# Nanobody design against an integrase arm-type DNA-binding domain-containing protein

The target was an integrase arm-type DNA-binding domain-containing protein from Pasteurellaceae.

Target sequence: MAVTVKPLSVTECNNAKPKEKEYSLSDGLGLFLLVRATGVKIWRFQYYKPFTKKRTLISLGAFPSVSLKEAREIRDLYRSIALYWQKMSIR

Starting nanobody, numbered sequentially like the target: EVQLVESGGGVVQPGGSLRLSCVASRIDFDTSIMAWYRQTPGNQRDWLATIFFNGQAVYADSVKGRFTVSRDNAKNTVYLQMNSLRPEDTALYYCRDLEYDYWGQGTLVTVSS

The predicted pose of the binder on its target:
């Protein structure tokens, strides 16, 4: 029943080729690698702000300067902070 | 418009320390996610650290243990404490607000013998 997003590998990040139009490779849980037509690869993270619930998209930096591991660490830290704040927020 | 002003750069000997500052002009700074980058001549910009609004941070492996990022939300300021500096740390240092595609002028750090 559950749809599972297959996590990226470093090999997939390295081997992603530019196309005529930019495209994205998802790692799941809001993290994806944007592959620009120029060949530049940029980590993007989509989340909702804790209190306003505003859908927010941020750019973490270019691969490989930001590694897959580092991009995941940033995503995972945000998710733990957001969950903690949700539990501690008033009704 | 968001504006970012980096400062605190200078010339320092190997093994020395510097503290960089970044002042941001946004009204909701206490919900921001900020990051530090550096760029050497002829090279692309390298990520150093990301700091969340609650002060928790993630560091690039290359600077763990030597660099510490912190923030003072009352002053709309992020800091980068750089210790045990090496000649390869010579670069132009930038801070960035990750919600905006915007770069300041940076602050120059030179580590020379």
């Amino acid at each position: 029943m559950a749809v599972t997003v297959k996590p990226l590998s470093v090999t997939e990040c390295n081997n992603a080729k530019p196309k005529e139009k930019e495209y994205s490779l998802s790692d799941g849980l809001g993290l994806f690698l944007l592959v620009r037509a120029t060949g530049v690869k940029i980590w993007r993270f989509q989340y909702y702000k804790p209190f306003t619930k505003k859908r927010t998209l941020i750019s973490l930096g270019a691969f490989p300067s930001v590694s897959l591991k580092e991009a995941r660490e940033i995503r995972d830290l945000y998710r733990s902070i957001a969950l903690y704040w949700q539990k501690m927020s008033i009704r | 418009e968001v504006q970012l002003v980096e400062s605190g750069g200078g010339v320092v000997q190997p093994g020395g320390s510097l503290r960089l500052s970044c002042v941001a002009s946004r009204i909701d700074f206490d919900t921001s996610i900020m990051a530090w980058y550096r760029q050497t001549p002829g090279n692309q910009r390298d990520w150093l650290a990301t700091i969340f609004f609650n002060g928790q941070a993630v560091y690039a492996d290359s600077v763990k243990g030597r660099f510490t990022v912190s923030r003072d939300n009352a002053k709309n300021t992020v800091y980068l404490q750089m210790n045990s500096l090496r000649p390869e740390d010579t670069a132009l240092y930038y801070c960035r607000d990750l919600e905006y595609d915007y770069w300041g002028q940076g602050t120059l750090v030179t580590v020379s013998s």

Every structure and binding outcome here came from computation rather than experiment.

## Step 1: F53V+E99N

In the binder's CDR2, Phe53 lay against target Tyr78, Ile81 and Trp85. Its CDR3 residue Glu99 formed a salt bridge with target Lys49 and touched Thr56. The binding outlook for F53V+E99N was strongly negative, and the starting design remained the parent. No reliable pose emerged. Losing aromatic surface and a charge pair together may have removed two anchors.

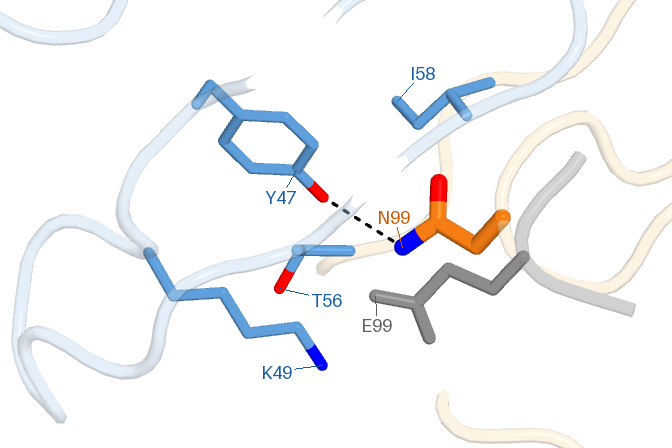
E99N near target Tyr47, Lys49, Thr56 and Ile58, with the old side chain gray, the new one orange and target residues blue. Dashes in these pictures mark polar contacts in a single prediction; the description keeps to bonds found in a majority of the models.

## Step 2: D28E+Y59R

Binder Asp28 (CDR1) only grazed target Lys49, as Tyr59 (CDR2) did target Glu70. The variant's predicted affinity rose above the parent's, and both edits were carried forward. Neither new residue made a lasting contact, but binder Arg26 no longer sat near target Lys49. Relief of that repulsion may have helped.

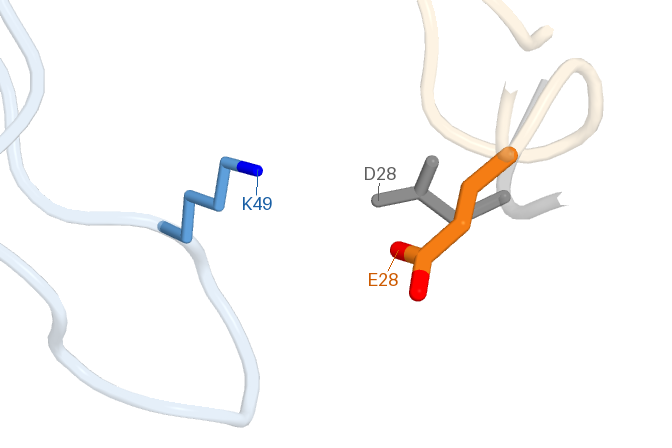
D28E with target Lys49.

## Step 3: T50M+F52V

In CDR2, Thr50 touched target Ile74, while Phe52 spanned Ile74, Leu77, Tyr78 and Ile81 on the same helix. The variant showed greatly reduced predicted binding and was dropped. Met50 kept the Ile74 contact, but Val52 reached only Leu77 and Ile81, and binder Trp47 lost its backbone hydrogen bond to target Ser65. In this setting, valine probably left the helix poorly covered.

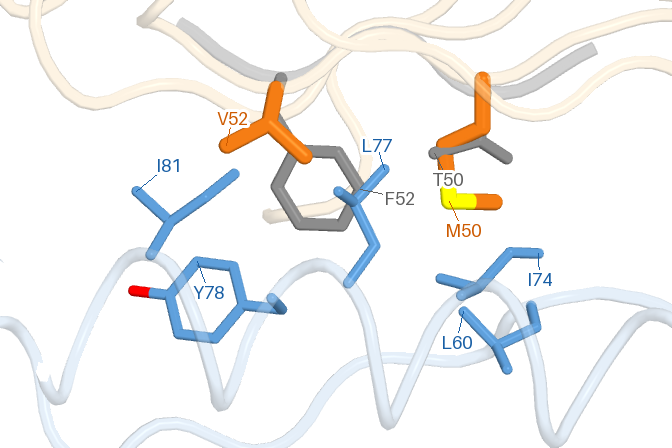
F52V and T50M with target Leu60, Ile74, Leu77, Tyr78 and Ile81.

## Step 4: T50M+F52V+F53M

The same pair was joined by an edit at Phe53, which in the parent touched target Ile81 and Trp85. On this prediction, the three edits would make binding much weaker, so the parent stayed. Met53 retained both contacts and Met50 added target Leu77, but Val52 again missed Ile74 and Tyr78. The binder also lost its Glu99 salt bridge and Trp47 hydrogen bond, suggesting a disturbance beyond CDR2.

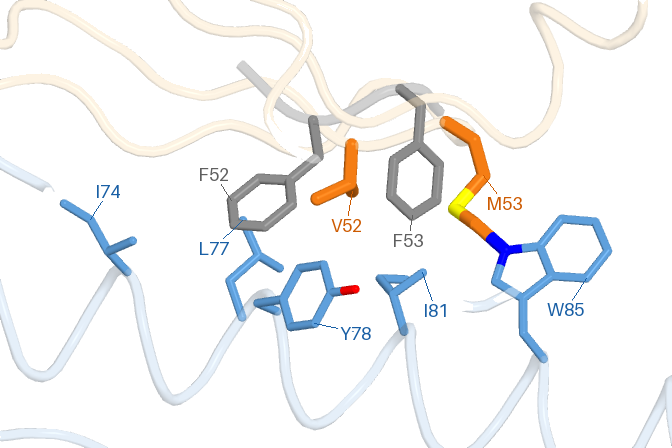
F52V and F53M with target Ile74, Leu77, Tyr78, Ile81 and Trp85.

## Step 5: F52I+V58T+R96F

Binder Phe52 covered the target helix from Ile74 to Ile81, and Val58 (CDR2) met Glu73, Ile74 and Leu77. Arg96 (CDR3) hydrogen-bonded to the backbone of target Ser59. The binding outlook was sharply negative, and nothing was kept. The complex could not be modelled with confidence, so blame could not be divided among a lost ring, an added hydroxyl and a lost hydrogen-bond donor.

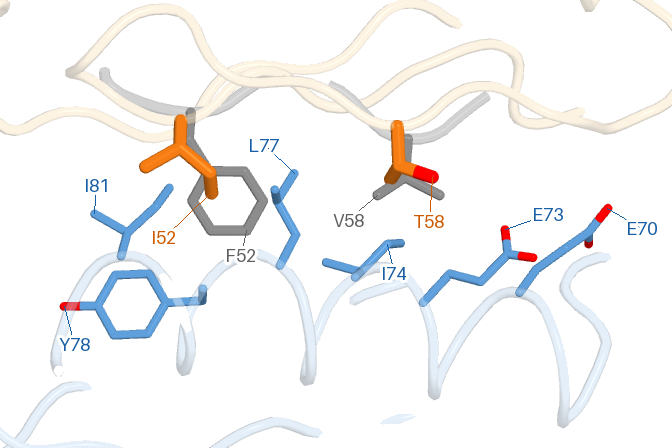
F52I and V58T with target Glu70, Glu73, Ile74, Leu77, Tyr78 and Ile81.

## Step 6: E28D+L98M

Binder Glu28 had no stable partner, while Leu98 (CDR3) rested on Ile58 in a target strand. Predicted affinity sank below the parent's, and the variant was discarded. Asp28 stayed unengaged, and Met98 traded target Ile58 for Leu60. Binder Glu99 picked up Ile58, but Thr50 left target Ile74 and the Trp47 hydrogen bond disappeared. Methionine may have seated the binder differently, although the reversal at position 28 could also have contributed.

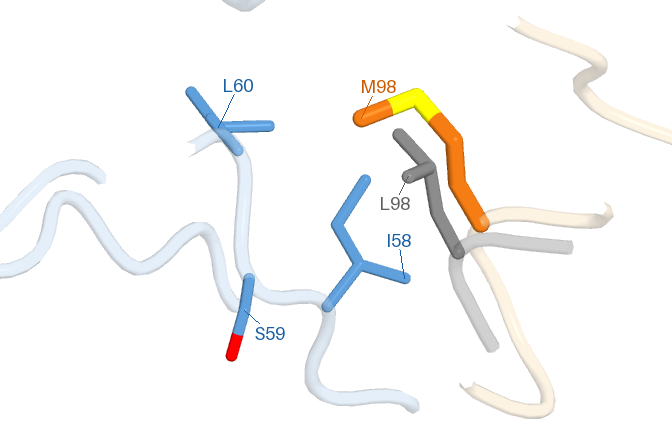
L98M with target Ile58, Ser59 and Leu60.

## Step 7: F52M+F53M

Binder Phe52 contacted target Ile74, Leu77, Tyr78 and Ile81, and Phe53 contacted Ile81 and Trp85. The variant showed improved predicted binding and became the parent. Met52 preserved all of its predecessor's contacts, while Met53 exchanged Ile81 for Tyr78 and kept Trp85. Flexible, nonpolar chains probably fitted the helix better than rigid rings, even though binder Arg96 lost its hydrogen bond.

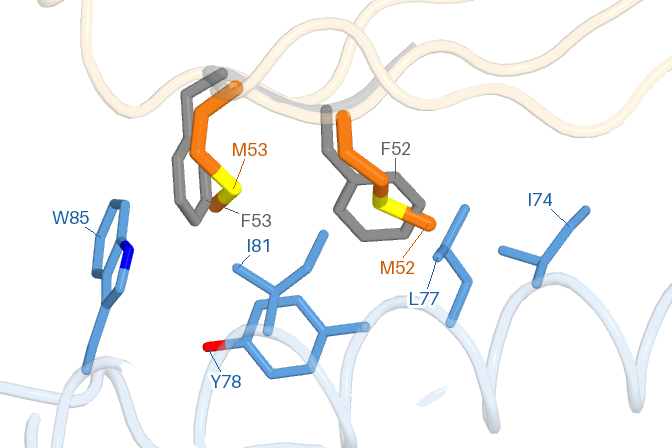
F52M and F53M with target Ile74, Leu77, Tyr78, Ile81 and Trp85.

## Step 8: S32A+T50M+M52V

Binder Ser32 (CDR1) had no consistent contact, Thr50 touched target Ile74, and Met52 spanned Ile74 to Ile81. The edits were predicted to make binding far weaker and were rejected. Ala32 stayed unengaged, Met50 added target Leu77, and Val52 held only Leu77 and Ile81. The pose shifted, giving binder Asp61 a salt bridge to target Lys69 but parting Ile33 from target Tyr47 and Met53 from target Tyr78. The new charge pair apparently could not repay the lost packing.

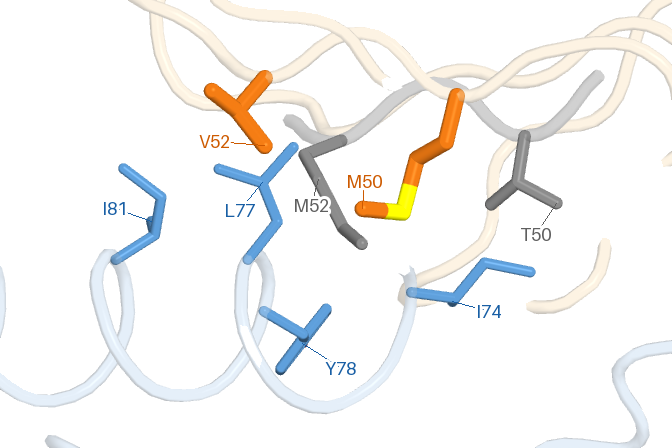
M52V and T50M with target Ile74, Leu77, Tyr78 and Ile81.

## Step 9: E28D+M52V+L98I

Binder Glu28 lacked a steady partner, Met52 lay along the target helix, and Leu98 touched target Ile58. The binding outlook was again strongly negative, leaving the parent in place. Asp28 found no partner, and Ile98 added target Tyr78, but Val52 gave up Ile74 and Tyr78. The binder shifted, and its Thr50 also left Ile74, so thinner coverage of that residue was a plausible cause.

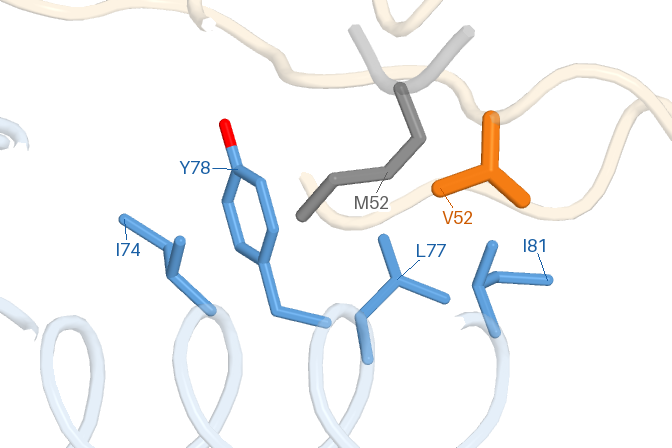
M52V with target Ile74, Leu77, Tyr78 and Ile81.

## Step 10: S32A+T50M

Here Met52 was left intact, with edits only at the binder's unengaged Ser32 and at Thr50, beside target Ile74. Predicted affinity fell far below the parent's, and the pair was dropped. Ala32 made no steady contact, Met50 still touched Ile74, and the Trp47 hydrogen bond was lost. These small differences did not explain so large a fall.

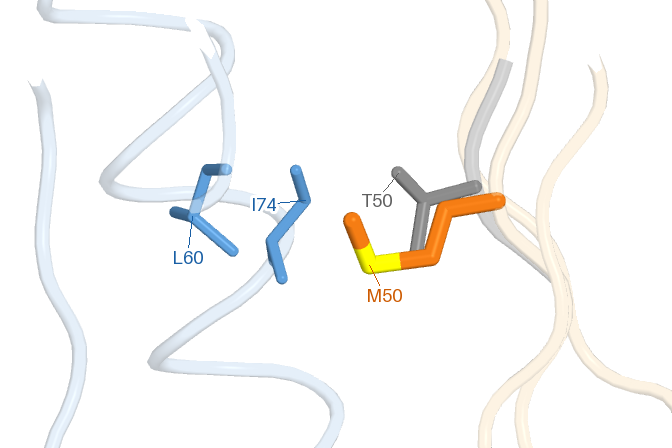
T50M with target Leu60 and Ile74.

## Step 11: M52V+Q56Y+L98Y

Binder Met52 covered target Ile74 to Ile81, Gln56 (CDR2) touched Leu77, and Leu98 touched Ile58. The variant showed much poorer predicted binding and was set aside. Both tyrosines merely kept the existing partners, while Val52 lost Ile74 and Tyr78. Binder Met53 also left target Tyr78, and Glu99 left target Thr56. The added bulk seemed to offer no compensation.

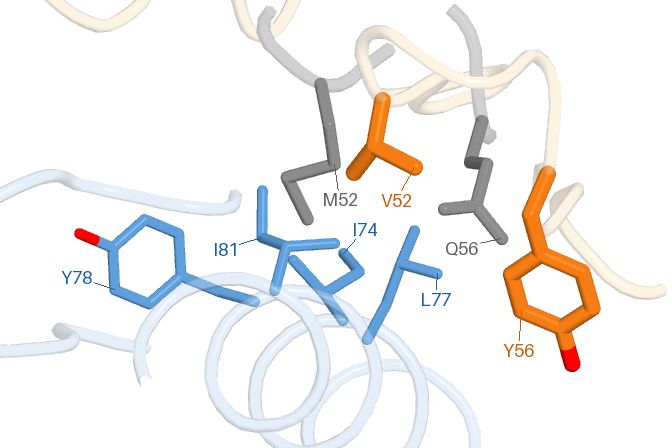
M52V and Q56Y with target Ile74, Leu77, Tyr78 and Ile81.

## Step 12: T50M+M52V+R96K

Binder Thr50 touched target Ile74, Met52 spanned the helix, and Arg96 by now only brushed target Ser59. On this prediction, the edits would make binding stronger, and all three were carried forward.

Met50 bridged target Leu60 and Ile74, Val52 met Leu77 and Tyr78, and Lys96 had no steady contact. In CDR1, Asp30 gained a salt bridge to target Arg91, while Thr31 touched target Pro50 and made a backbone hydrogen bond with Tyr78. The framework residues Tyr37 and Trp47 lost their hydrogen bonds to the target.

This sequence differed from the step 4 variant only by R96K, which isolated that edit as decisive in this background. Replacing the bulkier arginine probably let the binder settle into a better position.

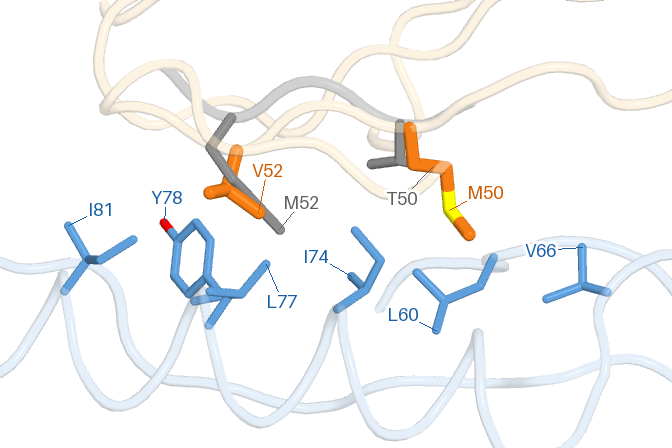
M52V and T50M with target Leu60, Val66, Ile74, Leu77, Tyr78 and Ile81.

## Step 13: T31I+N54D

Binder Thr31 touched target Pro50 and bonded to Tyr78, while Asn54 (CDR2) rested on target Ile81. The binding outlook was roughly neutral, and the parent was retained. Ile31 kept the backbone hydrogen bond and added target Lys49 and Trp85, and Asp54 stayed on Ile81. Binder Ile33 lost target Tyr47, however, so gains and losses may have cancelled.

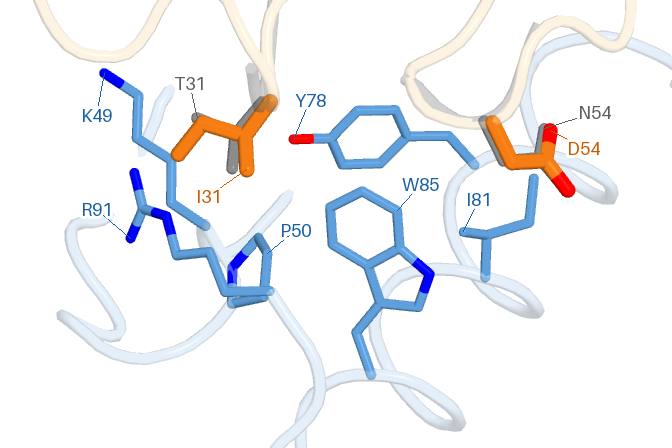
T31I and N54D with target Lys49, Pro50, Tyr78, Ile81, Trp85 and Arg91.

## Step 14: V58F+E99R

Binder Val58 sat against target Glu70, Glu73 and Ile74. Glu99 paired with target Lys49, hydrogen-bonded to Tyr47 and touched Thr56 and Ile58. Predicted affinity sank far below the parent's, and neither edit was kept. No dependable pose was found. Arginine would face a like charge at Lys49, and phenylalanine might crowd the helix, so either could have been responsible.

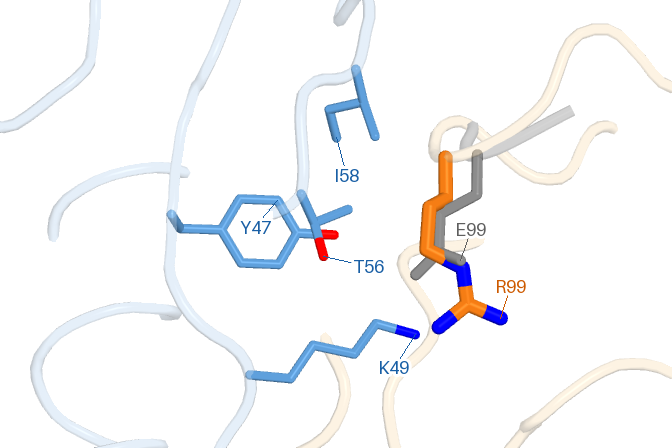
E99R with target Tyr47, Lys49, Thr56 and Ile58, the variant laid onto the parent's pose.

## Step 15: T31L+R59Y+L98Y

Binder Thr31 engaged target Pro50 and Tyr78, Arg59 skimmed Glu70, and Leu98 lay on Ile58 and Leu60. The variant showed greatly reduced predicted binding and was discarded. Its placement was too uncertain to assign contacts. Tyrosine may have been too large for position 98, as it also appeared in step 11, but it was never tested alone.

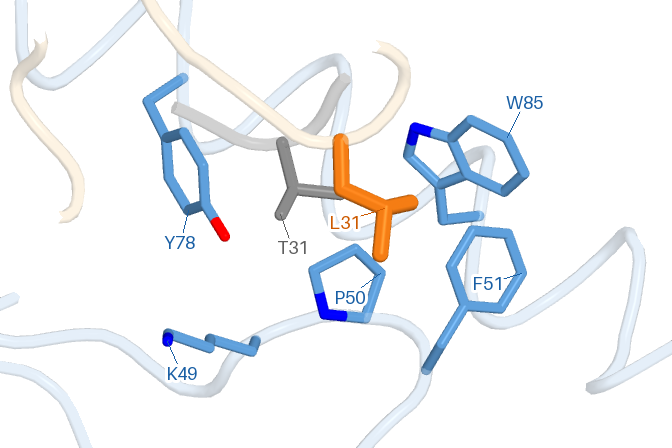
T31L with target Lys49, Pro50, Phe51, Tyr78 and Trp85.

## Step 16: I33V+V58D

Binder Ile33 (CDR1) nestled among target Phe45, Tyr47, Ile58, Ile74 and Tyr78, while Val58 adjoined Glu70, Glu73 and Ile74. The edits were predicted to make binding far weaker, so the parent stood. The model gave no trustworthy arrangement. Valine may have left a cavity in the hydrophobic cluster, and aspartate would have brought negative charge beside two glutamates.

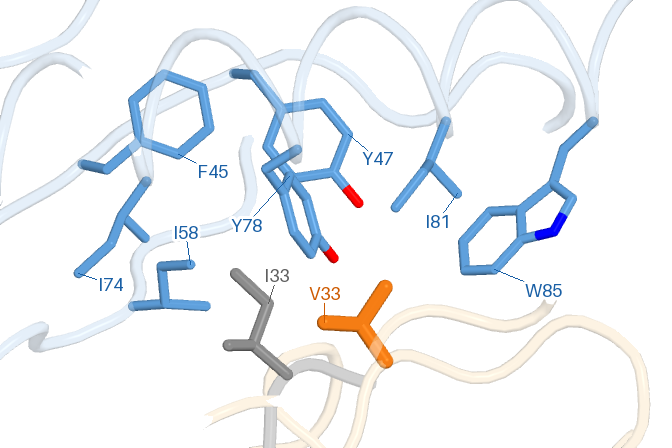
I33V with target Phe45, Tyr47, Ile58, Ile74, Tyr78, Ile81 and Trp85.

## Step 17: R26E+N54K

In this parent, binder Arg26 (CDR1) again lay near the like-charged target Lys49, and Asn54 touched target Ile81. The binding outlook was strongly negative, and the pair was rejected. Glu26 formed no lasting salt bridge, Lys54 added target Trp85, and binder Asp30 lost target Arg91. The new lysine may have disturbed that charge pair.

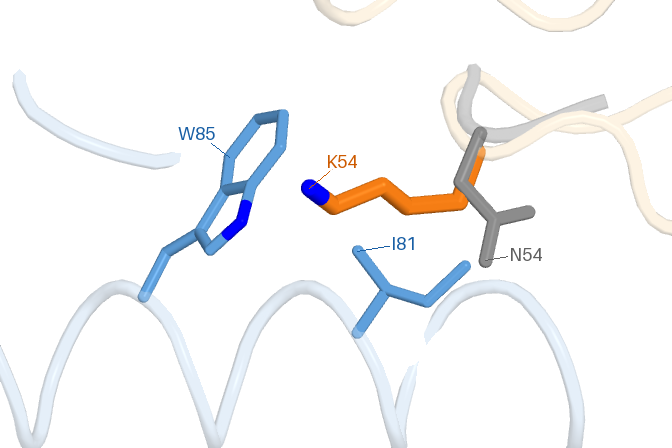
N54K with target Ile81 and Trp85.

## Step 18: D30S+M53L

Binder Asp30 paired with target Arg91, and Met53 lay against Tyr78, Ile81, Ala82 and Trp85. Predicted affinity dropped below the parent's, and the variant was not kept. Leu53 preserved those contacts and added target Pro50, whereas Ser30 only grazed Trp85. The missing salt bridge was the likelier cause, although the edits were not separated.

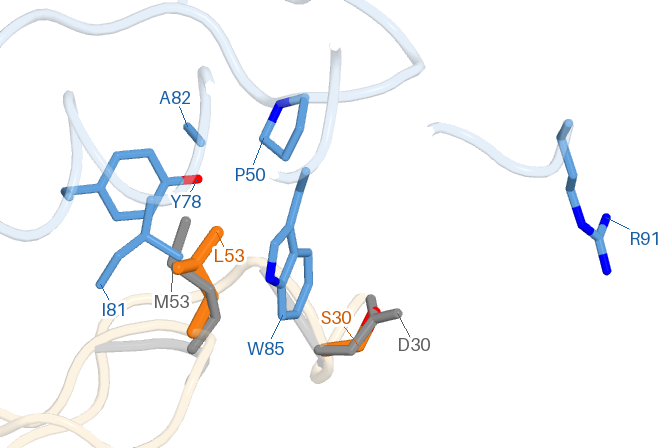
M53L and D30S with target Pro50, Tyr78, Ile81, Ala82, Trp85 and Arg91.

## The final design and what the target wants

The best design came from step 12 and carried D28E+T50M+F52V+F53M+Y59R+R96K. Its interface was modelled with confidence, and its predicted binding was far better than the starting design's.

Final sequence: EVQLVESGGGVVQPGGSLRLSCVASRIEFDTSIMAWYRQTPGNQRDWLAMIVMNGQAVRADSVKGRFTVSRDNAKNTVYLQMNSLRPEDTALYYCKDLEYDYWGQGTLVTVSS

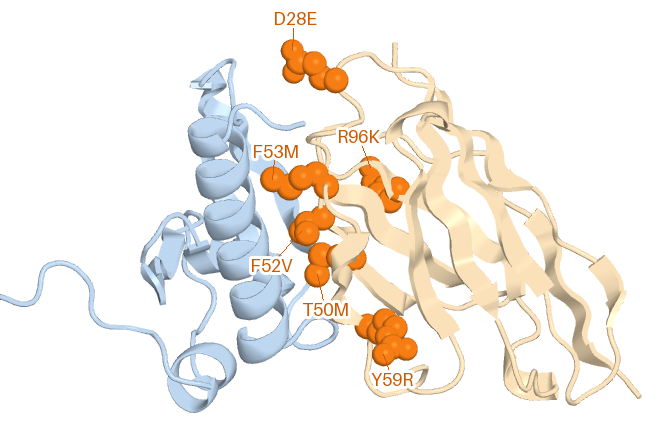
The final complex, with the target pale blue, the binder pale orange and side chains that differ from the start as orange spheres.

The predictions favored nonpolar side chains across the target's helix and neighboring strands. Binder Ile33 and Met50 bridged the two surfaces, Val52 and Met53 covered the helix from Leu77 to Trp85, Val58 sat beside target Ile74, and Leu98 covered target Ile58 and Leu60. The Met50 and Val52 combination was favored only with lysine at position 96, showing that a residue without steady contacts could govern the fit.

Around this core, the predictions favored acidic binder residues facing basic target ones: Glu99 opposite Lys49 and Asp30 opposite Arg91. Binder position 31 appeared to tolerate threonine or isoleucine, both of which kept the backbone bond to target Tyr78.

The changes to avoid, each judged only alongside other edits, were removing either acid, shrinking Ile33, placing lysine at 54, putting a polar or bulky residue at 58, and replacing Leu98.